# Mutations in a helical minibinder against EutP

The target was the ethanolamine utilization protein EutP from Clostridiaceae, or possibly one domain of it.

Target sequence: MKIVMVIGKTGSGKTTLCKAISGQDVSIEEMSYRSTQTTDIINGTFIDTPGQYIENKWYGSLTIISADCDIMAICQDCTSMESVFPPSFAGIFAKPVIGIITKMDLCEDMDSVKMVEEMLSMAGAETIFKVSSLSKVGFEEIKKYIKN

The site comprised a proline-containing loop and nearby helices bearing several methionines. The binder was a 68-residue helical miniprotein.

Starting binder: SARRLRMLKTFLQNTYDLIEALRAKIEYLAKRPSKGNDREIAKLKRLDAESVRSAAWLRRQIREVEAQ

Structure prediction before any mutation:
């Protein structure tokens, strides 16, 4: 199974995704610490990074952490008007990058989803998955991808 | 729409921020020449050129949306 480093702004749902796809319950305490905490490893599979790393443009720190992963995942909340990932972002790293659009259960229109898809693709995401951590829709596609 | 325009403008600003970071890193490595650093500089310069083209494309997209 591949080790996946996950990057996304605070509130993008990346930690909730990592825990939900791993079958873990997310506690209120963990949610609070996730908002202000350092890098964490979930289920030996996911390297969850604080949103502050990408928000603050700490590309060097992200590159160092990426040495421990097989794949990088850039996560974008489909309801968010703001992206933190520039075009060609994946080129900074020596690892393949996938995109994950989160909170699909909250997305009211497909034009917004298409815009997020385009931006993640321009950022260098090779494959883009659309998920809802609440309903677990989209998890099986990601699991198959990272299994091998 | 106003939502699409905002997203494009944010993406453009992120592009400018990346370019700035790339150029700062290139300058840092150029002061420390080595074969490894020269290869990294070449990669970063290619990424810079790609990012400049992306910024130009994004500015065009923003103009097109504003003209609607």
């Amino acid at each position: 199974m591949k080790i996946v480093m996950v990057i996304g702004k605070t509130g993008s749902g990346k930690t909730t995704l990592c825990k939900a796809i791993s079958g873990q319950d997310v506690s209120i305490e963990e949610m609070s610490y996730r908002s202000t905490q350092t890098t964490d490893i979930i289920n030996g599979t996911f390297i969850d990074t604080p949103g502050q790393y990408i928000e603050n443009k700490w590309y060097g720190s992200l590159t160092i952490i990426s040495a421990d992963c097989d794949i990088m995942a850039i996560c974008q909340d489909c309801t968010s008007m703001e992206s933190v990932f520039p075009p060609s972002f994946a080129g900074i790293f020596a690892k393949p990058v996938i995109g994950i659009i989160t909170k699909m259960d909250l997305c009211e229109d497909m034009d917004s989803v298409k815009m997020v898809e385009e931006m993640l693709s321009m950022a260098g995401a090779e494959t883009i998955f659309k998920v809802s951590s609440l309903s677990k829709v989209g998890f099986e596609e990601i699991k198959k991808y990272i299994k091998n | 729409s106003a939502r699409r325009l905002r997203m494009l403008k944010t993406f453009l600003q992120n592009t400018y921020d990346l370019i700035e970071a790339l150029r700062a890193k290139i300058e840092y490595l150029a002061k420390r020449p080595s074969k490894g650093n020269d290869r990294e500089i070449a990669k970063l310069k290619r990424l810079d050129a790609e990012s400049v083209r992306s910024a130009a494309w994004l500015r065009r997209q923003i103009r097109e949306v504003e003209a609607q």

Binder helix 1 ran from target M115 and M119, across loop residues S83 to P87, to K57 and Y59. Helix 2 met target P87, S88, G91, I92 and M122. All structures and outcomes were computed, and none was confirmed by experiment. Each round mutated the best design so far and was compared with it.

## Round 1: D17L and S54T

Introducing D17L and S54T gave much looser predicted binding. Binder D17 had formed a salt bridge with target K57, and binder S54 had rested against target P87. The variant could not be placed reliably. Losing the charge or crowding the proline could each have contributed.

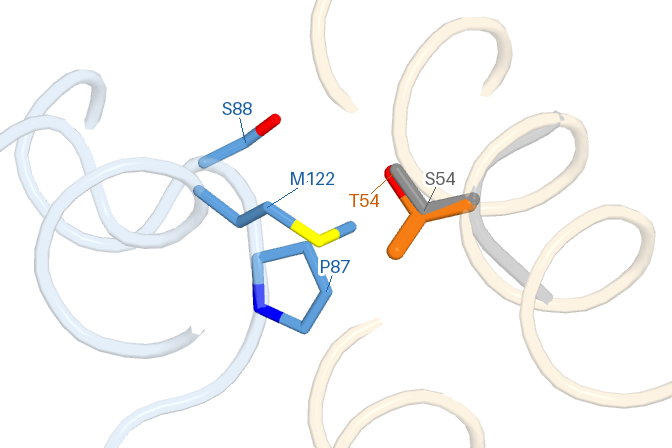
S54T, with the variant overlaid on the earlier pose, showing the old side chain in gray, the new in orange, and target P87, S88 and M122 in blue. The close-ups each come from a single predicted structure, whose polar contacts are dashed; the description keeps to bonds found in a majority of the models.

## Round 2: M7V

M7V was flagged as probably looser in the prediction. The binder's methionine had lain against target M115 and M119. No dependable pose emerged with valine, which may be too short to reach them and is less suited to a helix.

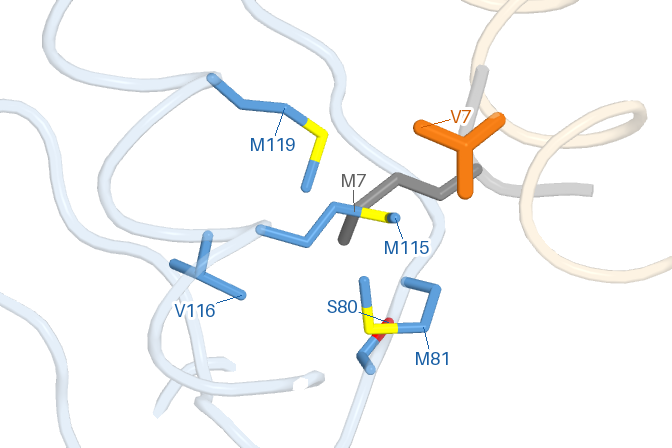
M7V near target M81, M115 and M119.

## Round 3: N14H and D17H

N14H with D17H impaired modelled binding. Binder N14 had hydrogen-bonded to the target's S83 backbone and touched V84 and P86, while binder D17 paired with target K57. The new arrangement was uncertain, and neither histidine could be blamed alone.

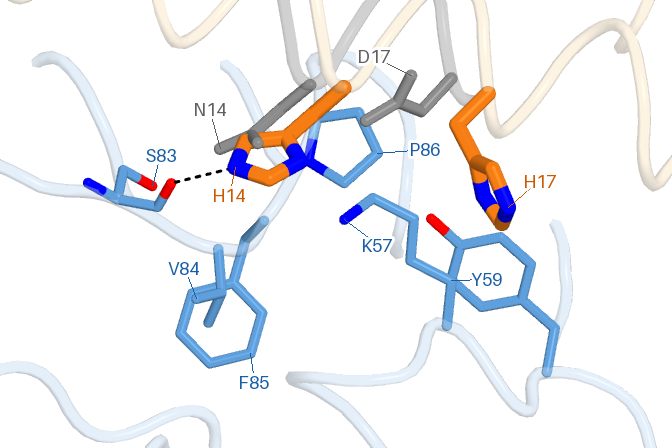
N14H and D17H beside target K57, S83, V84 and P86.

## Round 4: E50H and L58E

With E50H and L58E introduced, predicted binding was far looser. Binder E50 had hydrogen-bonded to target S88, whereas binder L58 only grazed target P87. The variant had no reliable placement. It may have lost that bond or disturbed the binder's own packing with a new charge.

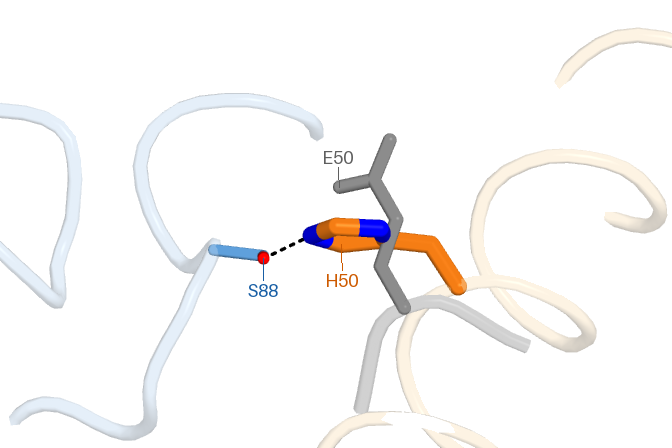
E50H beside target S88.

## Round 5: A21P

The prediction marked A21P as much looser. Binder A21 had sat against target Y59, and the variant's position was unresolved. Proline lacks the backbone hydrogen that helical bonding needs, so it probably distorted helix 1.

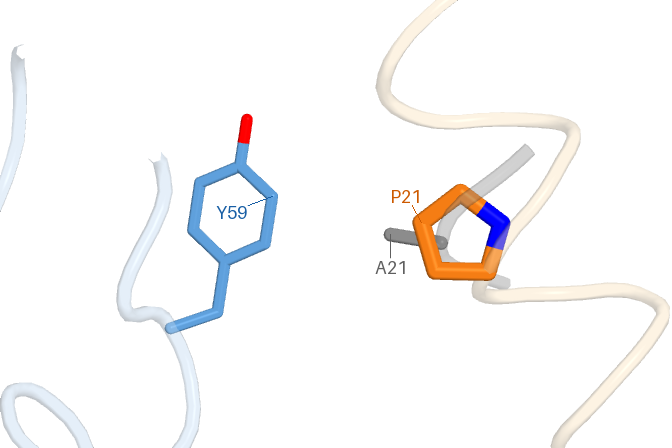
A21P beside target Y59.

## Round 6: K43Y

K43Y weakened computed binding. On binder helix 2, lysine had only brushed target G91 and I92. Tyrosine added a hydrogen bond to the G91 backbone, but binder L18 lost contact with target I92, which may have outweighed the gain.

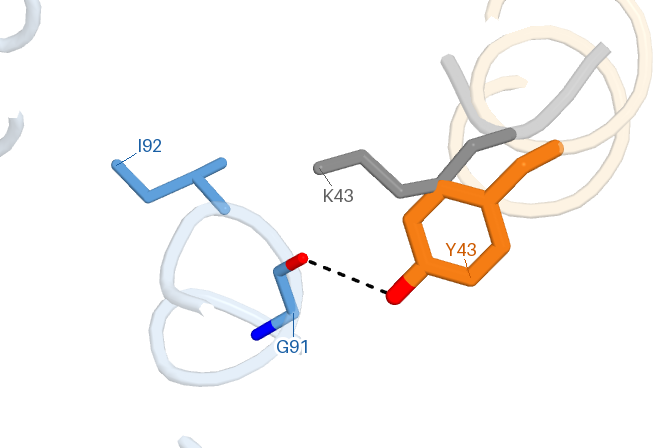
K43Y near target G91 and I92.

## Round 7: L58F

Introducing L58F loosened predicted binding sharply and left no trustworthy pose. Since binder L58 had scarcely reached target P87, the larger ring may instead have upset packing between the binder's helices.

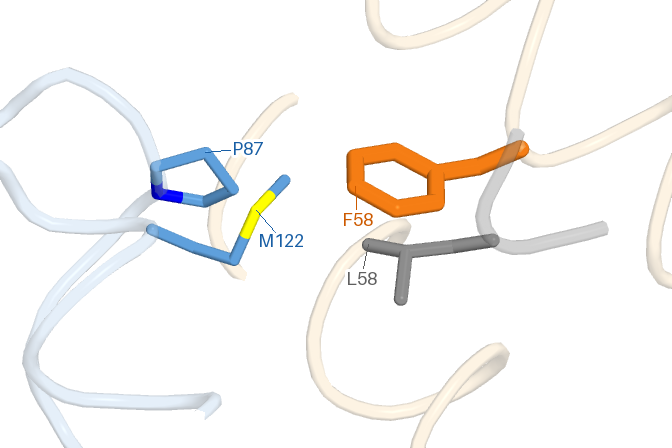
L58F near target P87 and M122.

## Round 8: L47W

L47W registered as far looser in the model. The binder's leucine had fitted against target S88, G91 and I92. The variant could not be positioned with confidence, but tryptophan was plausibly too bulky for this patch.

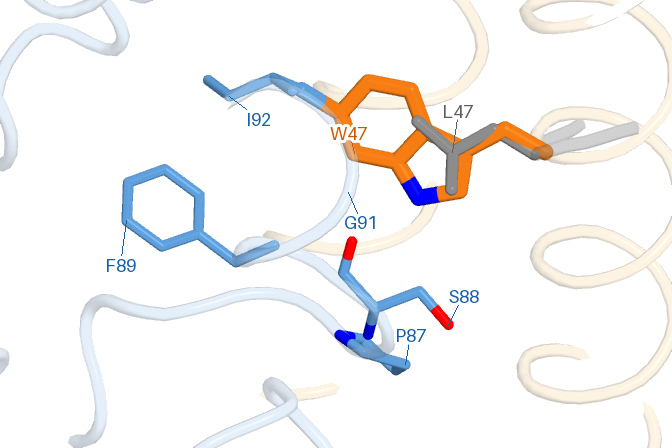
L47W beside target S88, G91 and I92.

## Round 9: N14R

N14R impaired predicted binding. Arginine kept the contacts with target S83, V84 and P86 and added a salt bridge to E82, while binder F11 gained contact with target S83. These contacts did not explain the decline, though repulsion from nearby target K57 was a possibility.

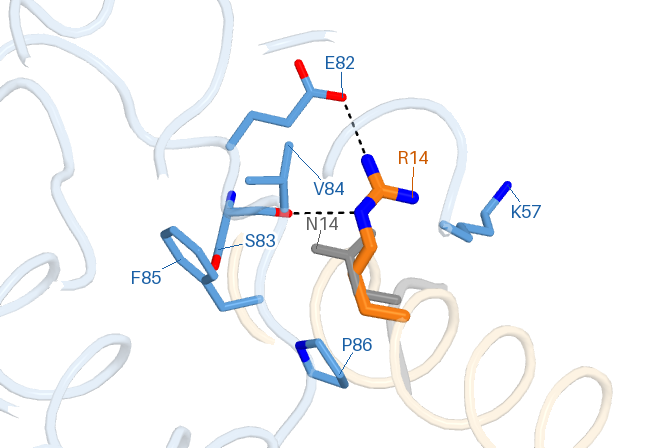
N14R among target K57, E82, S83, V84 and P86.

## Round 10: L18F

Introducing L18F gave much tighter predicted binding. On binder helix 1, leucine had touched target Y59, P86 and I92. Phenylalanine kept these and also reached target S88 and F89, suggesting that its ring filled this largely hydrophobic hollow more completely. L18F was carried forward.

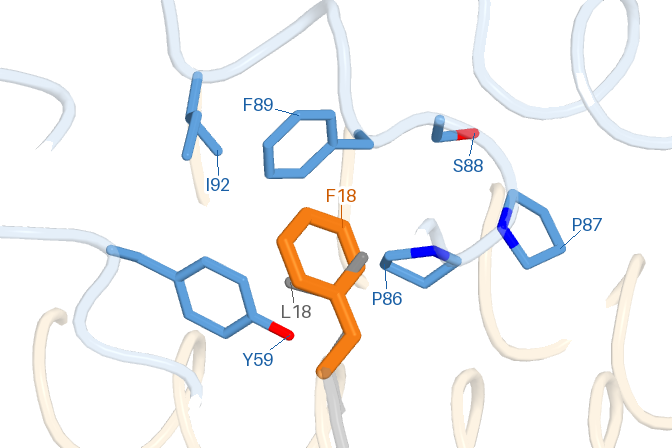
L18F among target Y59, P86, S88, F89 and I92.

## Round 11: R4I

R4I was flagged as probably tighter in the prediction. Both side chains lay against target M115, a nonpolar partner that may suit isoleucine better. Elsewhere, binder L8 gained contact with M115, and target E82 gained a salt bridge from binder R6 and a contact from binder T10. Binder R3 lost its salt bridge to target D109. The benefit may therefore have included a resettling of helix 1. R4I was retained alongside L18F.

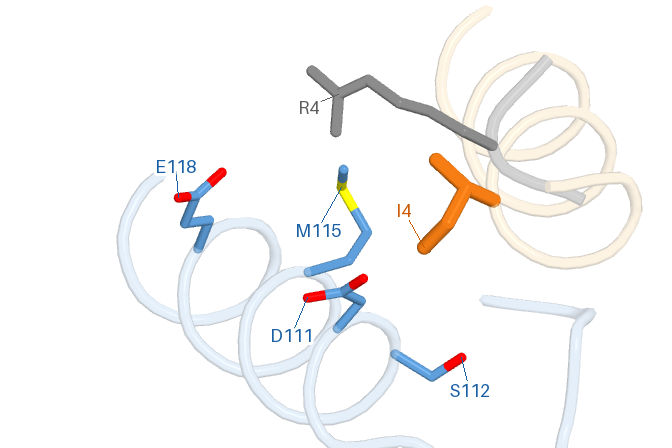
R4I near target D111, S112, M115 and E118.

## Round 12: I4N and T15F

I4N with T15F severely impaired modelled binding. Binder I4 had rested on target M115 and binder T15 on target P87, and no credible pose remained. A polar group against the methionine or excess bulk against the proline could have been responsible.

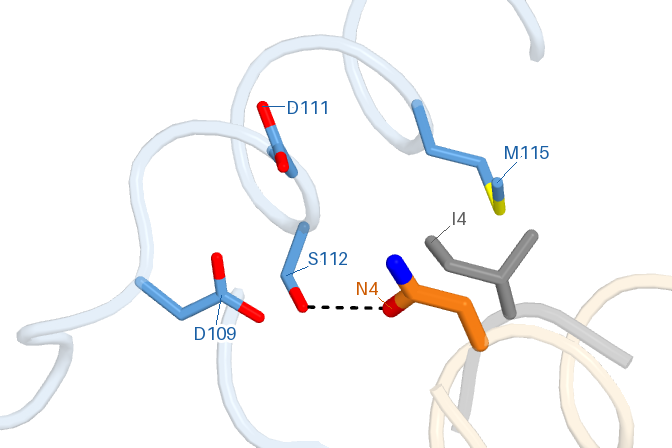
I4N near target D109, D111, S112 and M115.

## Round 13: L47Q

With L47Q introduced, computed binding was much looser. Binder L47 had covered target G91 and I92. The variant's placement was uncertain, but a polar amide was probably a poor match for that nonpolar surface.

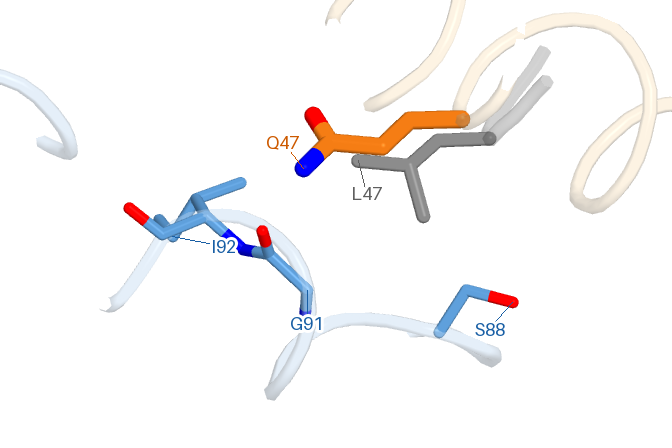
L47Q beside target S88, G91 and I92.

## Round 14: L22R

The prediction marked L22R as far looser. Binder L22 had only skimmed target I92, and arginine made no consistent target contact. Binder F18 also lost target S88, and binder L47 lost target I92. The leucine may thus have supported these interface side chains from within the binder.

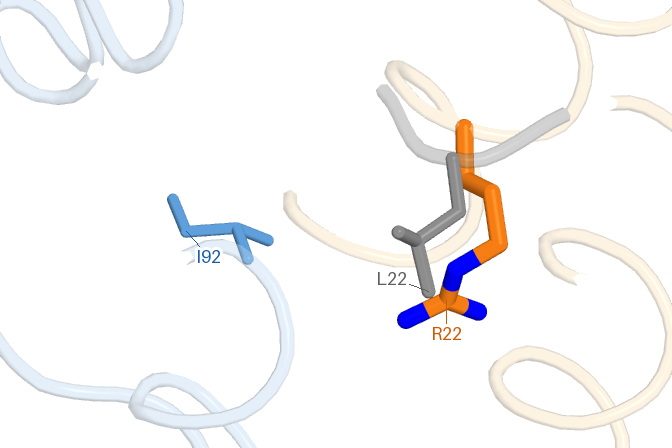
L22R near target I92.

## Round 15: L47N

L47N greatly weakened predicted binding. Asparagine still touched target G91 and hydrogen-bonded to the S88 backbone, but no longer reached I92. Binder E50 lost its bond to target S88, and binder L8 parted from target M115. The new polar bond apparently could not offset these losses.

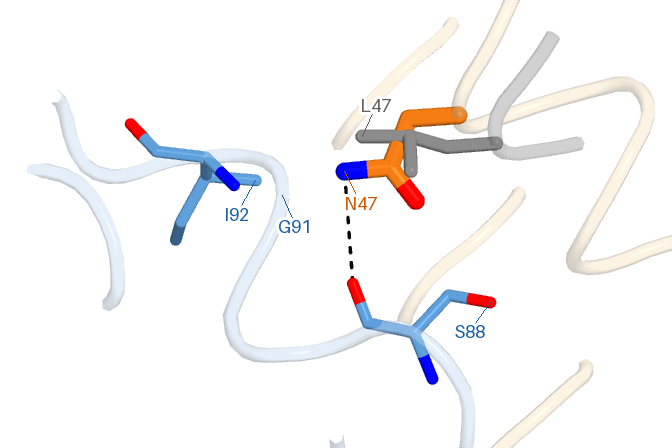
L47N beside target S88, G91 and I92.

## Round 16: F11W

Introducing F11W left predicted binding about steady. Tryptophan kept target P87, M119 and M122 but gave up P86. Binder I4 and L8 left target M115, and binder T10 left target E82. The larger ring may have compensated, but it brought no clear advantage, and F11 stayed.

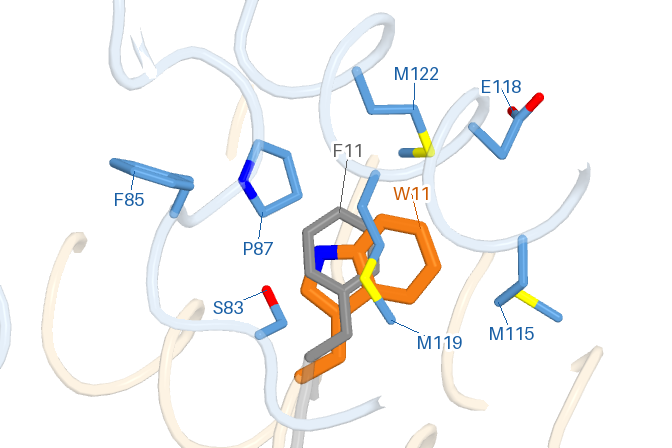
F11W among target F85, P87, M119 and M122.

## Round 17: T10S and N14D

T10S with N14D registered as probably tighter in the model. Binder S10 kept threonine's contact with target E82 and added hydrogen bonds to the side chain and backbone of target S83. Binder D14 still touched target V84 and P86. It replaced the bond to the S83 backbone with bonds to the S83 side chain and V84 backbone, and formed a salt bridge with target K57. The binder's F11 backbone also bonded to target S83. This polar network plausibly explained the gain, although neither mutation was tested alone. Both were carried forward.

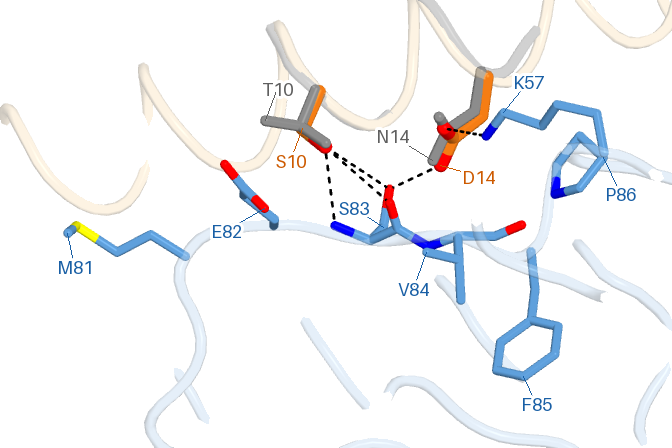
T10S and N14D beside target K57, E82, S83, V84 and P86.

## Round 18: L47M

L47M impaired computed binding. Methionine touched target G91 and I92 just as leucine had, so the contacts offered no explanation. Its flexible, unbranched chain may have fitted less snugly.

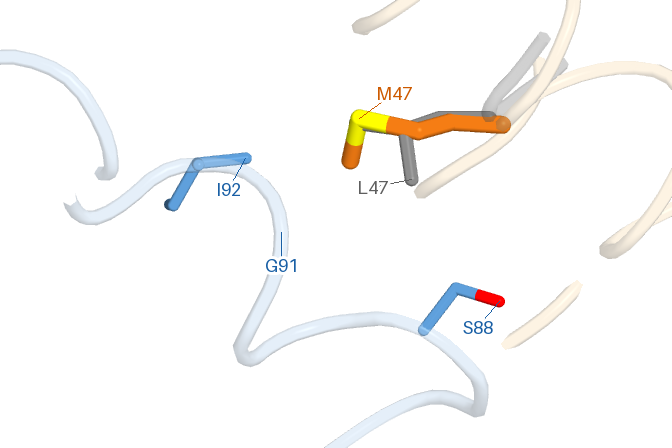
L47M beside target S88, G91 and I92.

## The final design and what the predictions favored

The best design overall carried R4I, T10S, N14D and L18F. It had a confidently modelled interface and was predicted to bind much more tightly than the starting design.

Final binder: SARILRMLKSFLQDTYDFIEALRAKIEYLAKRPSKGNDREIAKLKRLDAESVRSAAWLRRQIREVEAQ

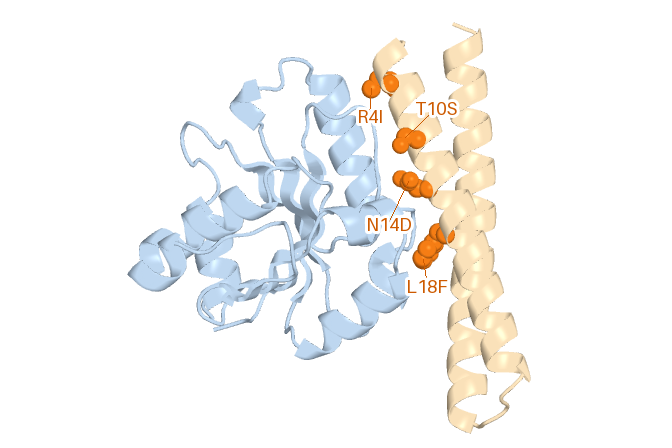
The final complex, with the target in pale blue, the binder in pale orange, and the side chains changed by R4I, T10S, N14D and L18F as orange spheres.

The predictions favored a hydrophobic face along binder helix 1: isoleucine at position 4 and methionine at 7 against target M115, an aromatic ring at 11 against target P87, M119 and M122, and especially phenylalanine at 18 among target Y59, P86, F89 and I92. Beside that face, they favored serine at 10 together with aspartate at 14, engaging target S83, V84 and K57. On helix 2, leucine at 47 suited target G91 and I92 better than any bulkier, polar or more flexible replacement tried.

The predictions disfavored proline within helix 1, valine at binder position 7, arginine at 14, tyrosine at 43, and the tested replacements of binder L22 and L58, which probably supported the fold. An added hydrogen bond or salt bridge did not by itself ensure better predicted binding, particularly where nonpolar contact with target I92 was lost.